The target was a carrier domain-containing protein from Sphingomonas, possibly a single domain of it: MSELPELLRSVWVRVAADVEPPLDPEVHDDLNVIDQVDSFTIVNLLLETEAAIEQETGTYVTLADETIFDTAKSPLRRWADWVAYVEARRG

The starting design was an 89-residue minibinder: NKKSKKYSAEEYLDILEFFEDFPVEVLERLEKGGGDEDLVEEAEEVYEFVEDNIAKVKGGDVDGMDEIIEELIEAVRDIYRKVVRLKRQ

Predicted starting complex, target first:
Amino acid sequence: MSELPELLRSVWVRVAADVEPPLDPEVHDDLNVIDQVDSFTIVNLLLETEAAIEQETGTYVTLADETIFDTAKSPLRRWADWVAYVEARRG
Amino acid sequence: NKKSKKYSAEEYLDILEFFEDFPVEVLERLEKGGGDEDLVEEAEEVYEFVEDNIAKVKGGDVDGMDEIIEELIEAVRDIYRKVVRLKRQ
């Protein structure tokens, strides 16, 4: 099983490269994703992450719920919070 | 994560704003890549559904909003998958 932070970083690298203009692929604890990308890209990040976890663990984890989509409070406002959110859900 | 937690009307509006933006972003992508008429209609229907629910919440009615948001998440998943599949052709 891959380290979760490394798995999540690999997904961000792919997503960041595909945005126009491309975003910095480097992550740090304070990285604010939700203010840098549009709503389609947020959904892309969520679903690609769910797929990556399913591929690694063989189990489906639902990450997309209303907690993500309240942009003022979303864990996607800080990368460290995103990692913690996914860790809590992966089980 | 507390899926059953009730939200304020303002919180519901913030969430619905995300779901209002998503079909707009889908329509922009379909315009650039050559549209799929059925998918355009699906995105437009989601947009109108969200607008109706925003009006409902602004009028003070939040009944059933948690279920509506779950339906919107599923609609967003379906539209996303169709857009990705279309781009791969």

The site combined a hydrophobic patch, including target F40, I42, V43, L47 and F69, with an acidic border of D38, E48, E50, E66 and D70. The binder's first helix laid I15, F18, F19, F22 and V26 against it, and its third helix contributed I73, V76, R77, Y80 and V83. All structures and effects on binding described here were computed, not measured. Each round mutated the parent, meaning the best design so far. Residues below belong to the binder unless assigned to the target.

Round 1 introduced Y7→K and D14→N, and predicted binding improved. Lysine replaced the tyrosine's hydrogen bond to target E66 with a salt bridge, while asparagine removed a negative charge near target D70. Both mutations plausibly suited the acidic border, and both were carried forward in the new parent.

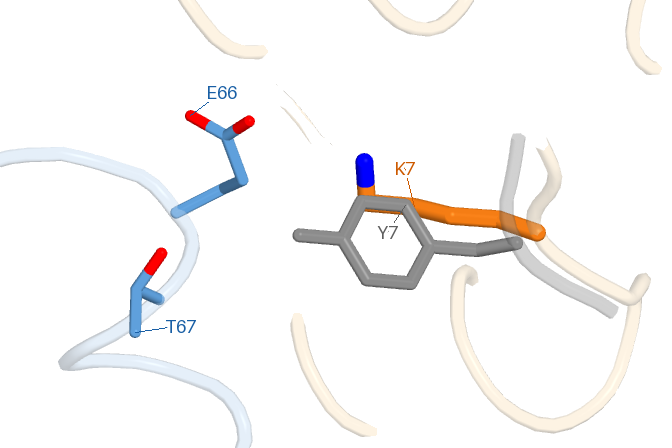
Y7→K beside target E66 and T67, with the old side chain gray, the new one orange and target residues blue. Throughout, dashed lines are the polar contacts of just the one model drawn; a bond that most other predictions lack is treated as absent in the text.

Round 2 combined F18→I, E25→V, V76→I and R77→W, and the modelled interface deteriorated sharply. I18 kept target F69 but lost the phenylalanine's contacts with target S39, I42 and V43. W77 gained hydrophobic packing at the expense of a salt bridge to target E50 and a hydrogen bond to target Y60. V25 shifted from target D38 to F40, and I76 only grazed target V43.

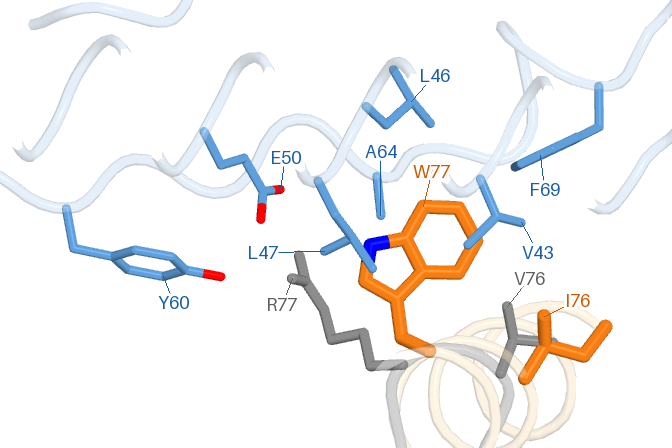
R77→W and V76→I near target V43, L47, E50 and Y60.

With F18→L and V83→L, round 3 ranked far lower. L83 still lay against target F40, but L18 no longer reached target I42 or V43, and R29 lost its salt bridge to target D38. Leucine probably filled the ring's space poorly despite being hydrophobic.

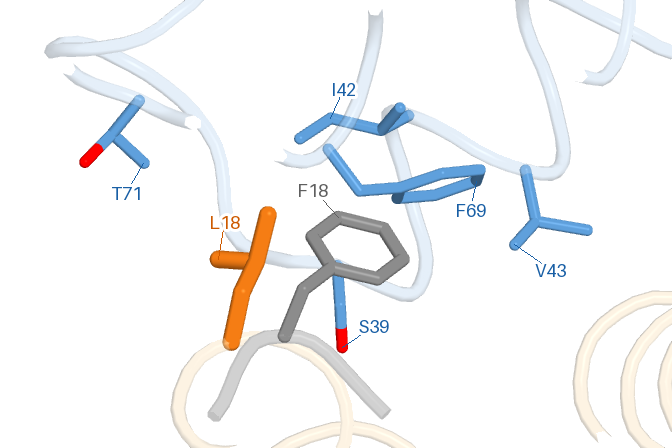
F18→L among target S39, I42, V43 and F69.

Round 4 made D21→E, F22→M, I69→F and Y80→F, greatly reducing predicted binding. F80 retained the tyrosine's packing but could not hydrogen-bond to target N44 and E48. M22 kept its predecessor's partners, and E21 remained peripheral. The new F69 leaned on target E66, whose charge now lay close to binder D66. No single cause could be separated.

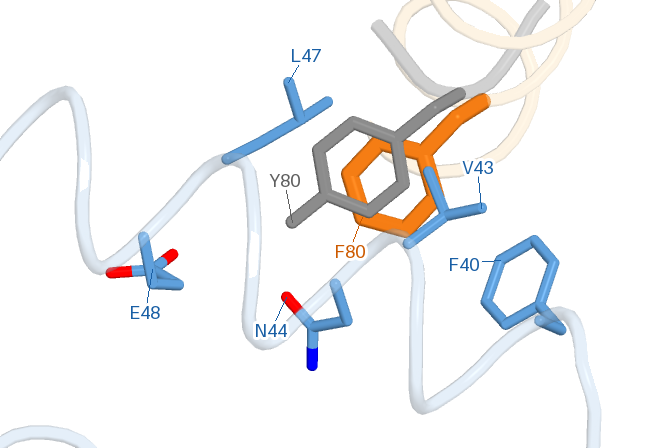
Y80→F beside target N44, L47 and E48.

In round 5, E25→T and Y80→H left predicted binding essentially unchanged, and the parent was retained. Threonine removed a like charge near target D38, although E28 then approached that residue. Histidine preserved the tyrosine's packing and its hydrogen bond to target N44, but not the one to target E48. F22 also lost its backbone hydrogen bond to target S39.

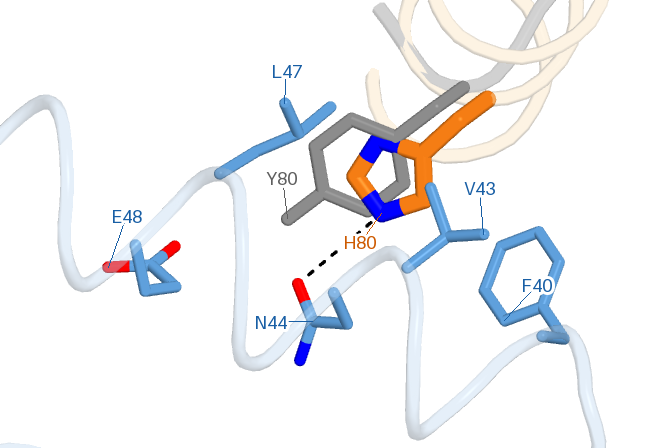
Y80→H with target F40, N44 and E48.

Round 6 brought N14→K, F18→W, I73→M and R77→K, and the modelled interaction became much weaker. The larger ring of W18 reached target I34 and T71 but left target V43. K77 kept a positive charge without keeping the salt bridge to target E50, perhaps for lack of reach. M73 lost target D65, and K14 found no stable partner.

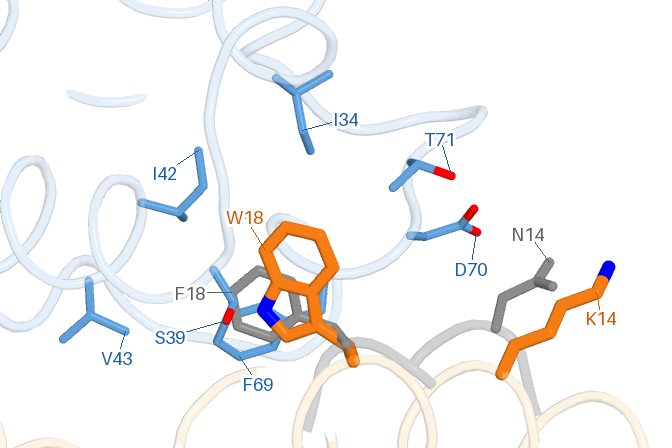
F18→W and N14→K near target I34, V43, F69 and D70.

N1→M and K87→E, in round 7, ranked level with the parent and were not kept. Neither position engaged the target consistently, before or after. The R29 salt bridge to target D38 and the Y80 hydrogen bond to target E48 disappeared, suggesting that neither was essential.

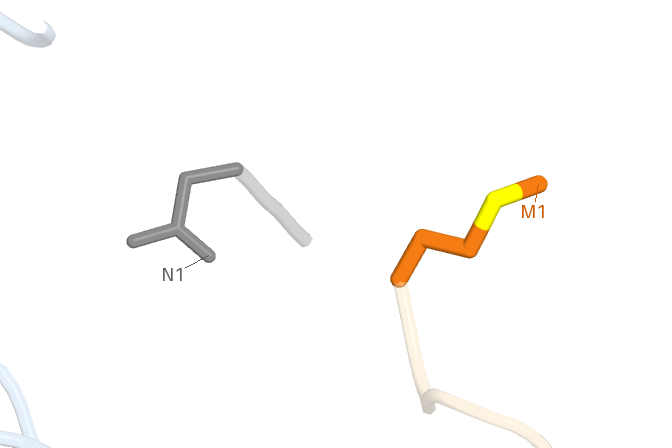
N1→M, with the old binder overlaid on the new pose and no target residue nearby.

The round 8 mutations, E25→S, I73→L, R77→M and Y80→W, were expected to reduce affinity. S25 gained a hydrogen bond to target D38, but M77 gave up the polar links to target E50 and Y60, and W80 the one to target E48. L73 exchanged target A64 and D65 for E66. Both F18 and F22 also lost target V43, hinting at disturbed central packing.

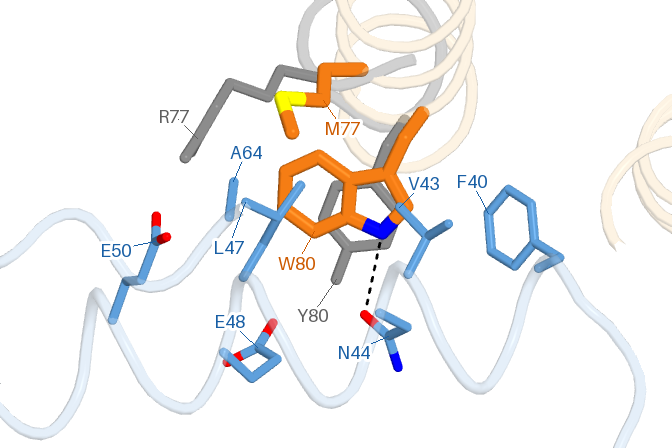
Y80→W and R77→M facing target N44, L47, E48 and E50.

Round 9 paired S4→P with F22→G, and predicted binding fell steeply. Position 4 had no lasting target contact in either form. F22 had covered target S39, F40 and V43, whereas glycine scarcely met the first two. The missing ring was the likeliest cause, although both mutations could also have affected the backbone.

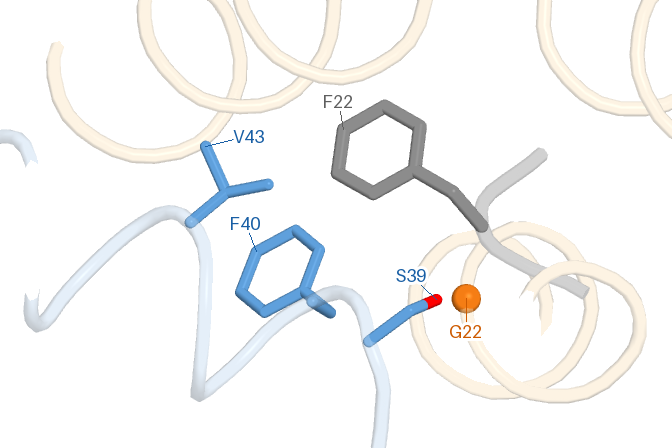
F22→G opposite target S39, F40 and V43.

Round 10 tested K3→V and S4→N, with no appreciable change in the modelled interface. These loop positions formed no persistent contact with the target before or after mutation, and the parent stood.

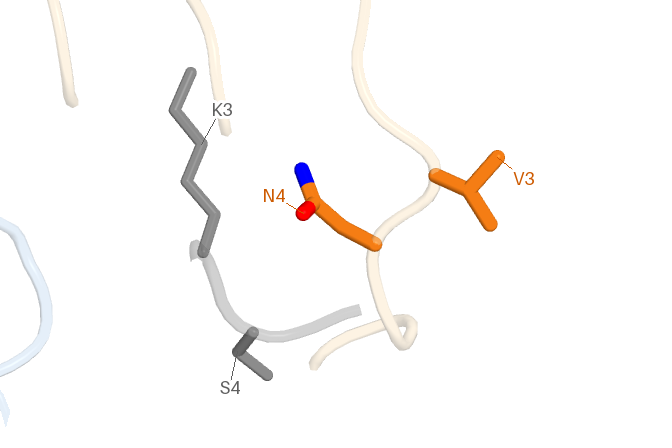
K3→V and S4→N, with the old binder superposed on the new pose and no target residue in range.

After R29→M and E70→H in round 11, predicted binding was about the same, and neither mutation was adopted. Methionine stayed against target F40 but surrendered the salt bridge to target D38. Histidine removed a negative charge near target E66, and N14 gained a hydrogen bond to target D70. These effects may have been small or may have cancelled.

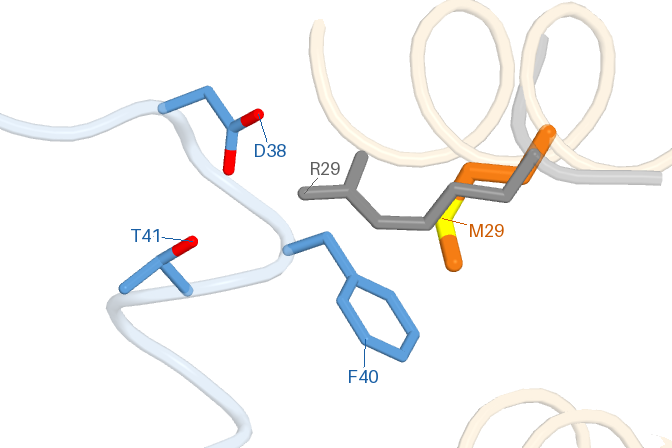
R29→M beside target D38, F40 and T41.

Round 12 joined F18→I to I73→L and ranked far below the parent. L73 kept all its predecessor's partners, whereas I18 lost target I42 and V43, and F22 no longer rested on target S39. As in rounds 2 and 3, an aliphatic residue at position 18 appeared unable to span the patch.

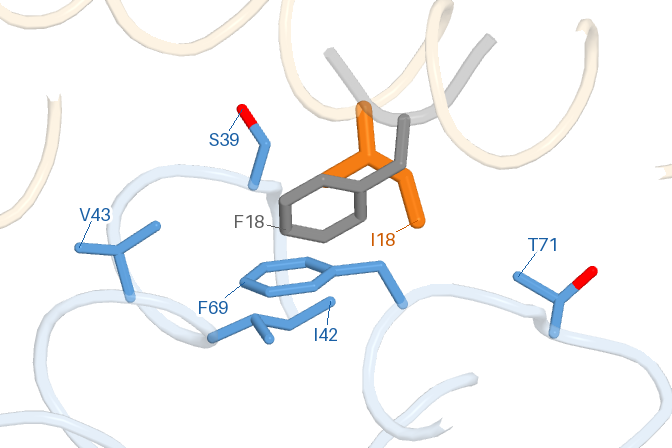
F18→I near target I42, V43 and F69.

In round 13, E11→F and F22→L markedly weakened the modelled interaction. F11 lay against target E66 and D70, removing a repulsion but also the salt bridge to target K73. L22 kept the ring's neighbours but lost the backbone hydrogen bond to target S39. New hydrogen bonds to that serine from F18 and E25 apparently did not compensate.

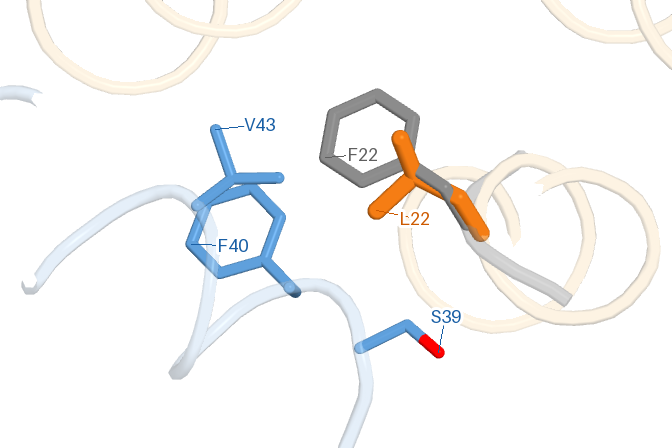
F22→L against target S39, F40 and V43.

Round 14 comprised N1→W, S4→Y, V26→M and Y80→W, and the modelled interface deteriorated severely. Positions 1 and 4 remained uninvolved. M26 still met target F40, but W80 and V83 both lost it, even as K87 gained a salt bridge to target D18. The added bulk may have disrupted the fit around that target ring.

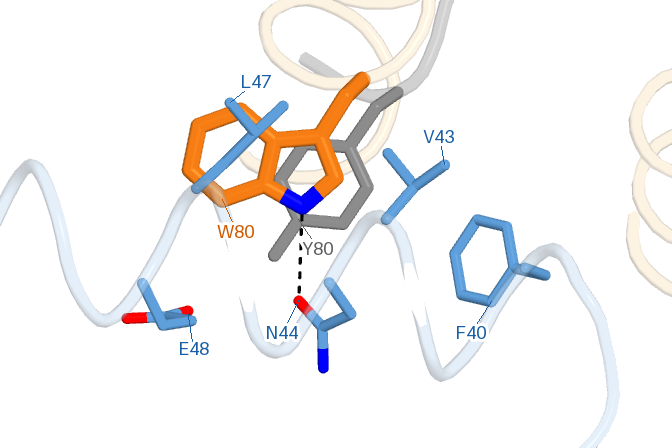
Y80→W among target F40, V43, N44 and L47.

Round 15 introduced S4→R, I15→L, F18→Y and F19→W, and predicted binding was greatly reduced. The variant could not be placed reliably on the target, so no new contacts explained the result. In the parent, I15, F18 and F19 had all converged on target F69.

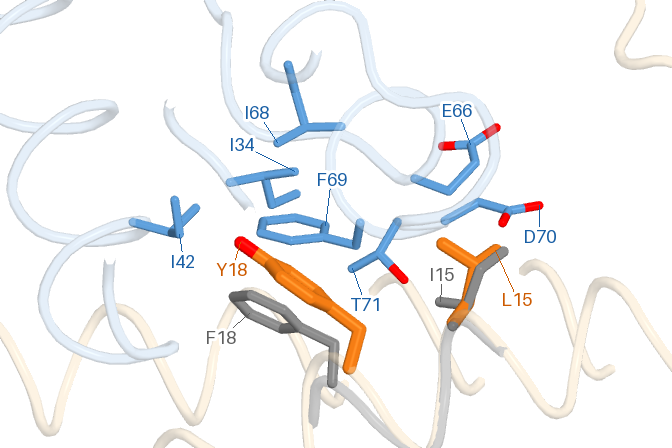
F18→Y and I15→L, overlaid on the parent's pose, near target I42, F69 and D70.

With N14→Y, F18→W, R77→Y and Y80→H, round 16 ranked lower. Y77 packed broadly around target L47 and replaced the salt bridge to target E50 with a hydrogen bond. Y14 made only glancing contact, W18 again missed target V43, and H80 formed neither of the tyrosine's hydrogen bonds. The extra packing seemed insufficient to offset these losses.

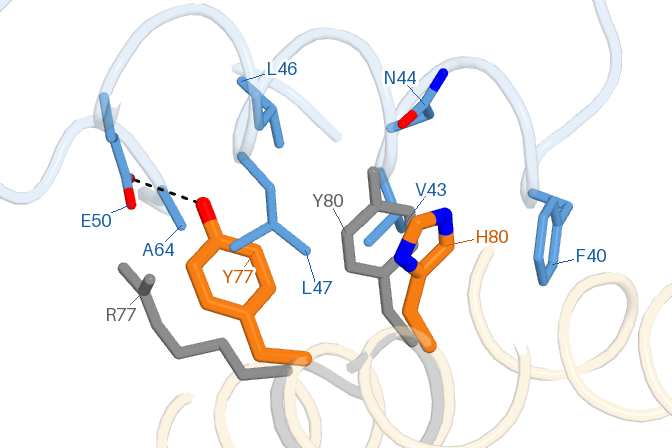
R77→Y and Y80→H beside target V43, N44, L47 and E50.

Round 17 made V26→S, R29→Y, D36→A and V84→M, and the modelled interaction grew stronger. Y29 traded the salt bridge to target D38 for packing and a hydrogen bond with target D18, while staying against target F40. S26 also kept that ring as a neighbour, M84 brushed it, and A36 had no steady partner. E25 gained hydrogen bonds to the side chain and backbone of target S39. The new polar contacts offered a plausible explanation, though no mutation was isolated, and all four passed into the new parent.

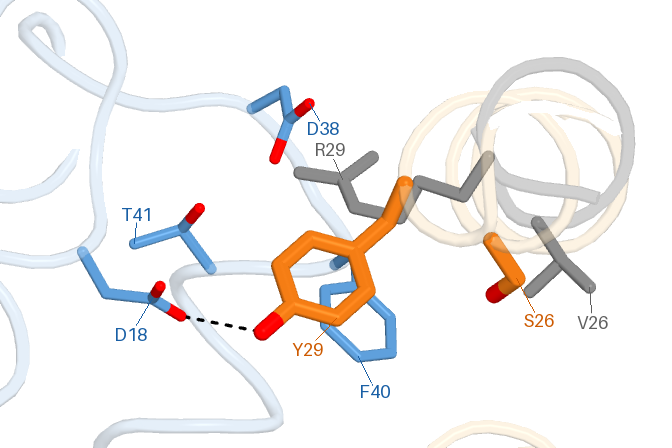
R29→Y and V26→S around target D18, D38 and F40.

In round 18, D66→S and Y80→L produced no clear change in predicted binding and were not retained. Leucine preserved the tyrosine's packing without its hydrogen bonds to target N44 and E48. S66 formed a hydrogen bond to target E66, while K7 lost its salt bridge there. F18 shifted from target V43 toward target I34 and T71, so losing that one contact was not always costly.

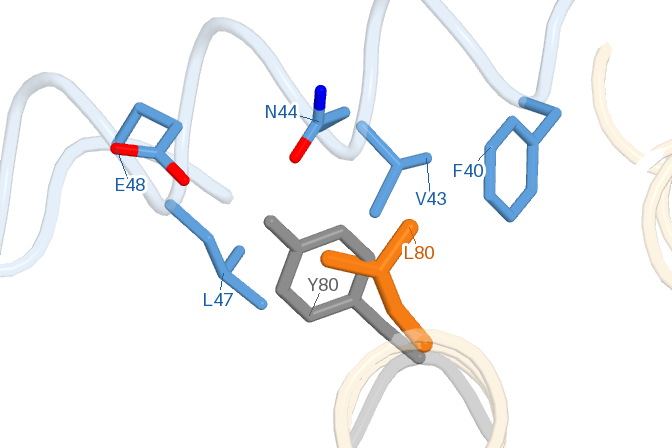
Y80→L against target F40, V43, N44 and L47.

The best design was that of round 17, which ranked above the start and carried Y7→K, D14→N, V26→S, R29→Y, D36→A and V84→M: NKKSKKKSAEEYLNILEFFEDFPVESLEYLEKGGGAEDLVEEAEEVYEFVEDNIAKVKGGDVDGMDEIIEELIEAVRDIYRKVMRLKRQ

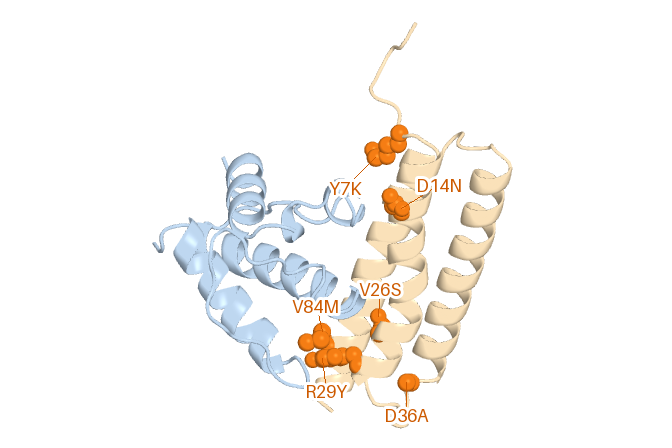
The final complex, with the target pale blue, the binder pale orange and side chains differing from the start as orange spheres.

The predictions favored a hydrophobic centre built on two phenylalanines, with F18 spanning target S39, I42, V43 and F69, and F22 covering target S39, F40 and V43. Every variant that replaced either ranked lower, although other mutations were always present. I15, F19 and I73 completed the packing around target F69, while V76 and V83 met target V43 and F40, respectively. Position 80 seemed to need fit more than hydrogen bonding, since histidine and leucine were each tolerated in one combination, whereas tryptophan appeared only in lower-ranked variants.

At the border, the predictions favored complementary charges and neutral polar groups: K7 by target E66, E11 by target K73, R77 by target E50, an uncharged N14 near target D70, and Y29 between target D18 and F40. They argued against combinations that resized the central rings, replaced R77 or crowded target F40, and showed no benefit from mutating the binder's ends.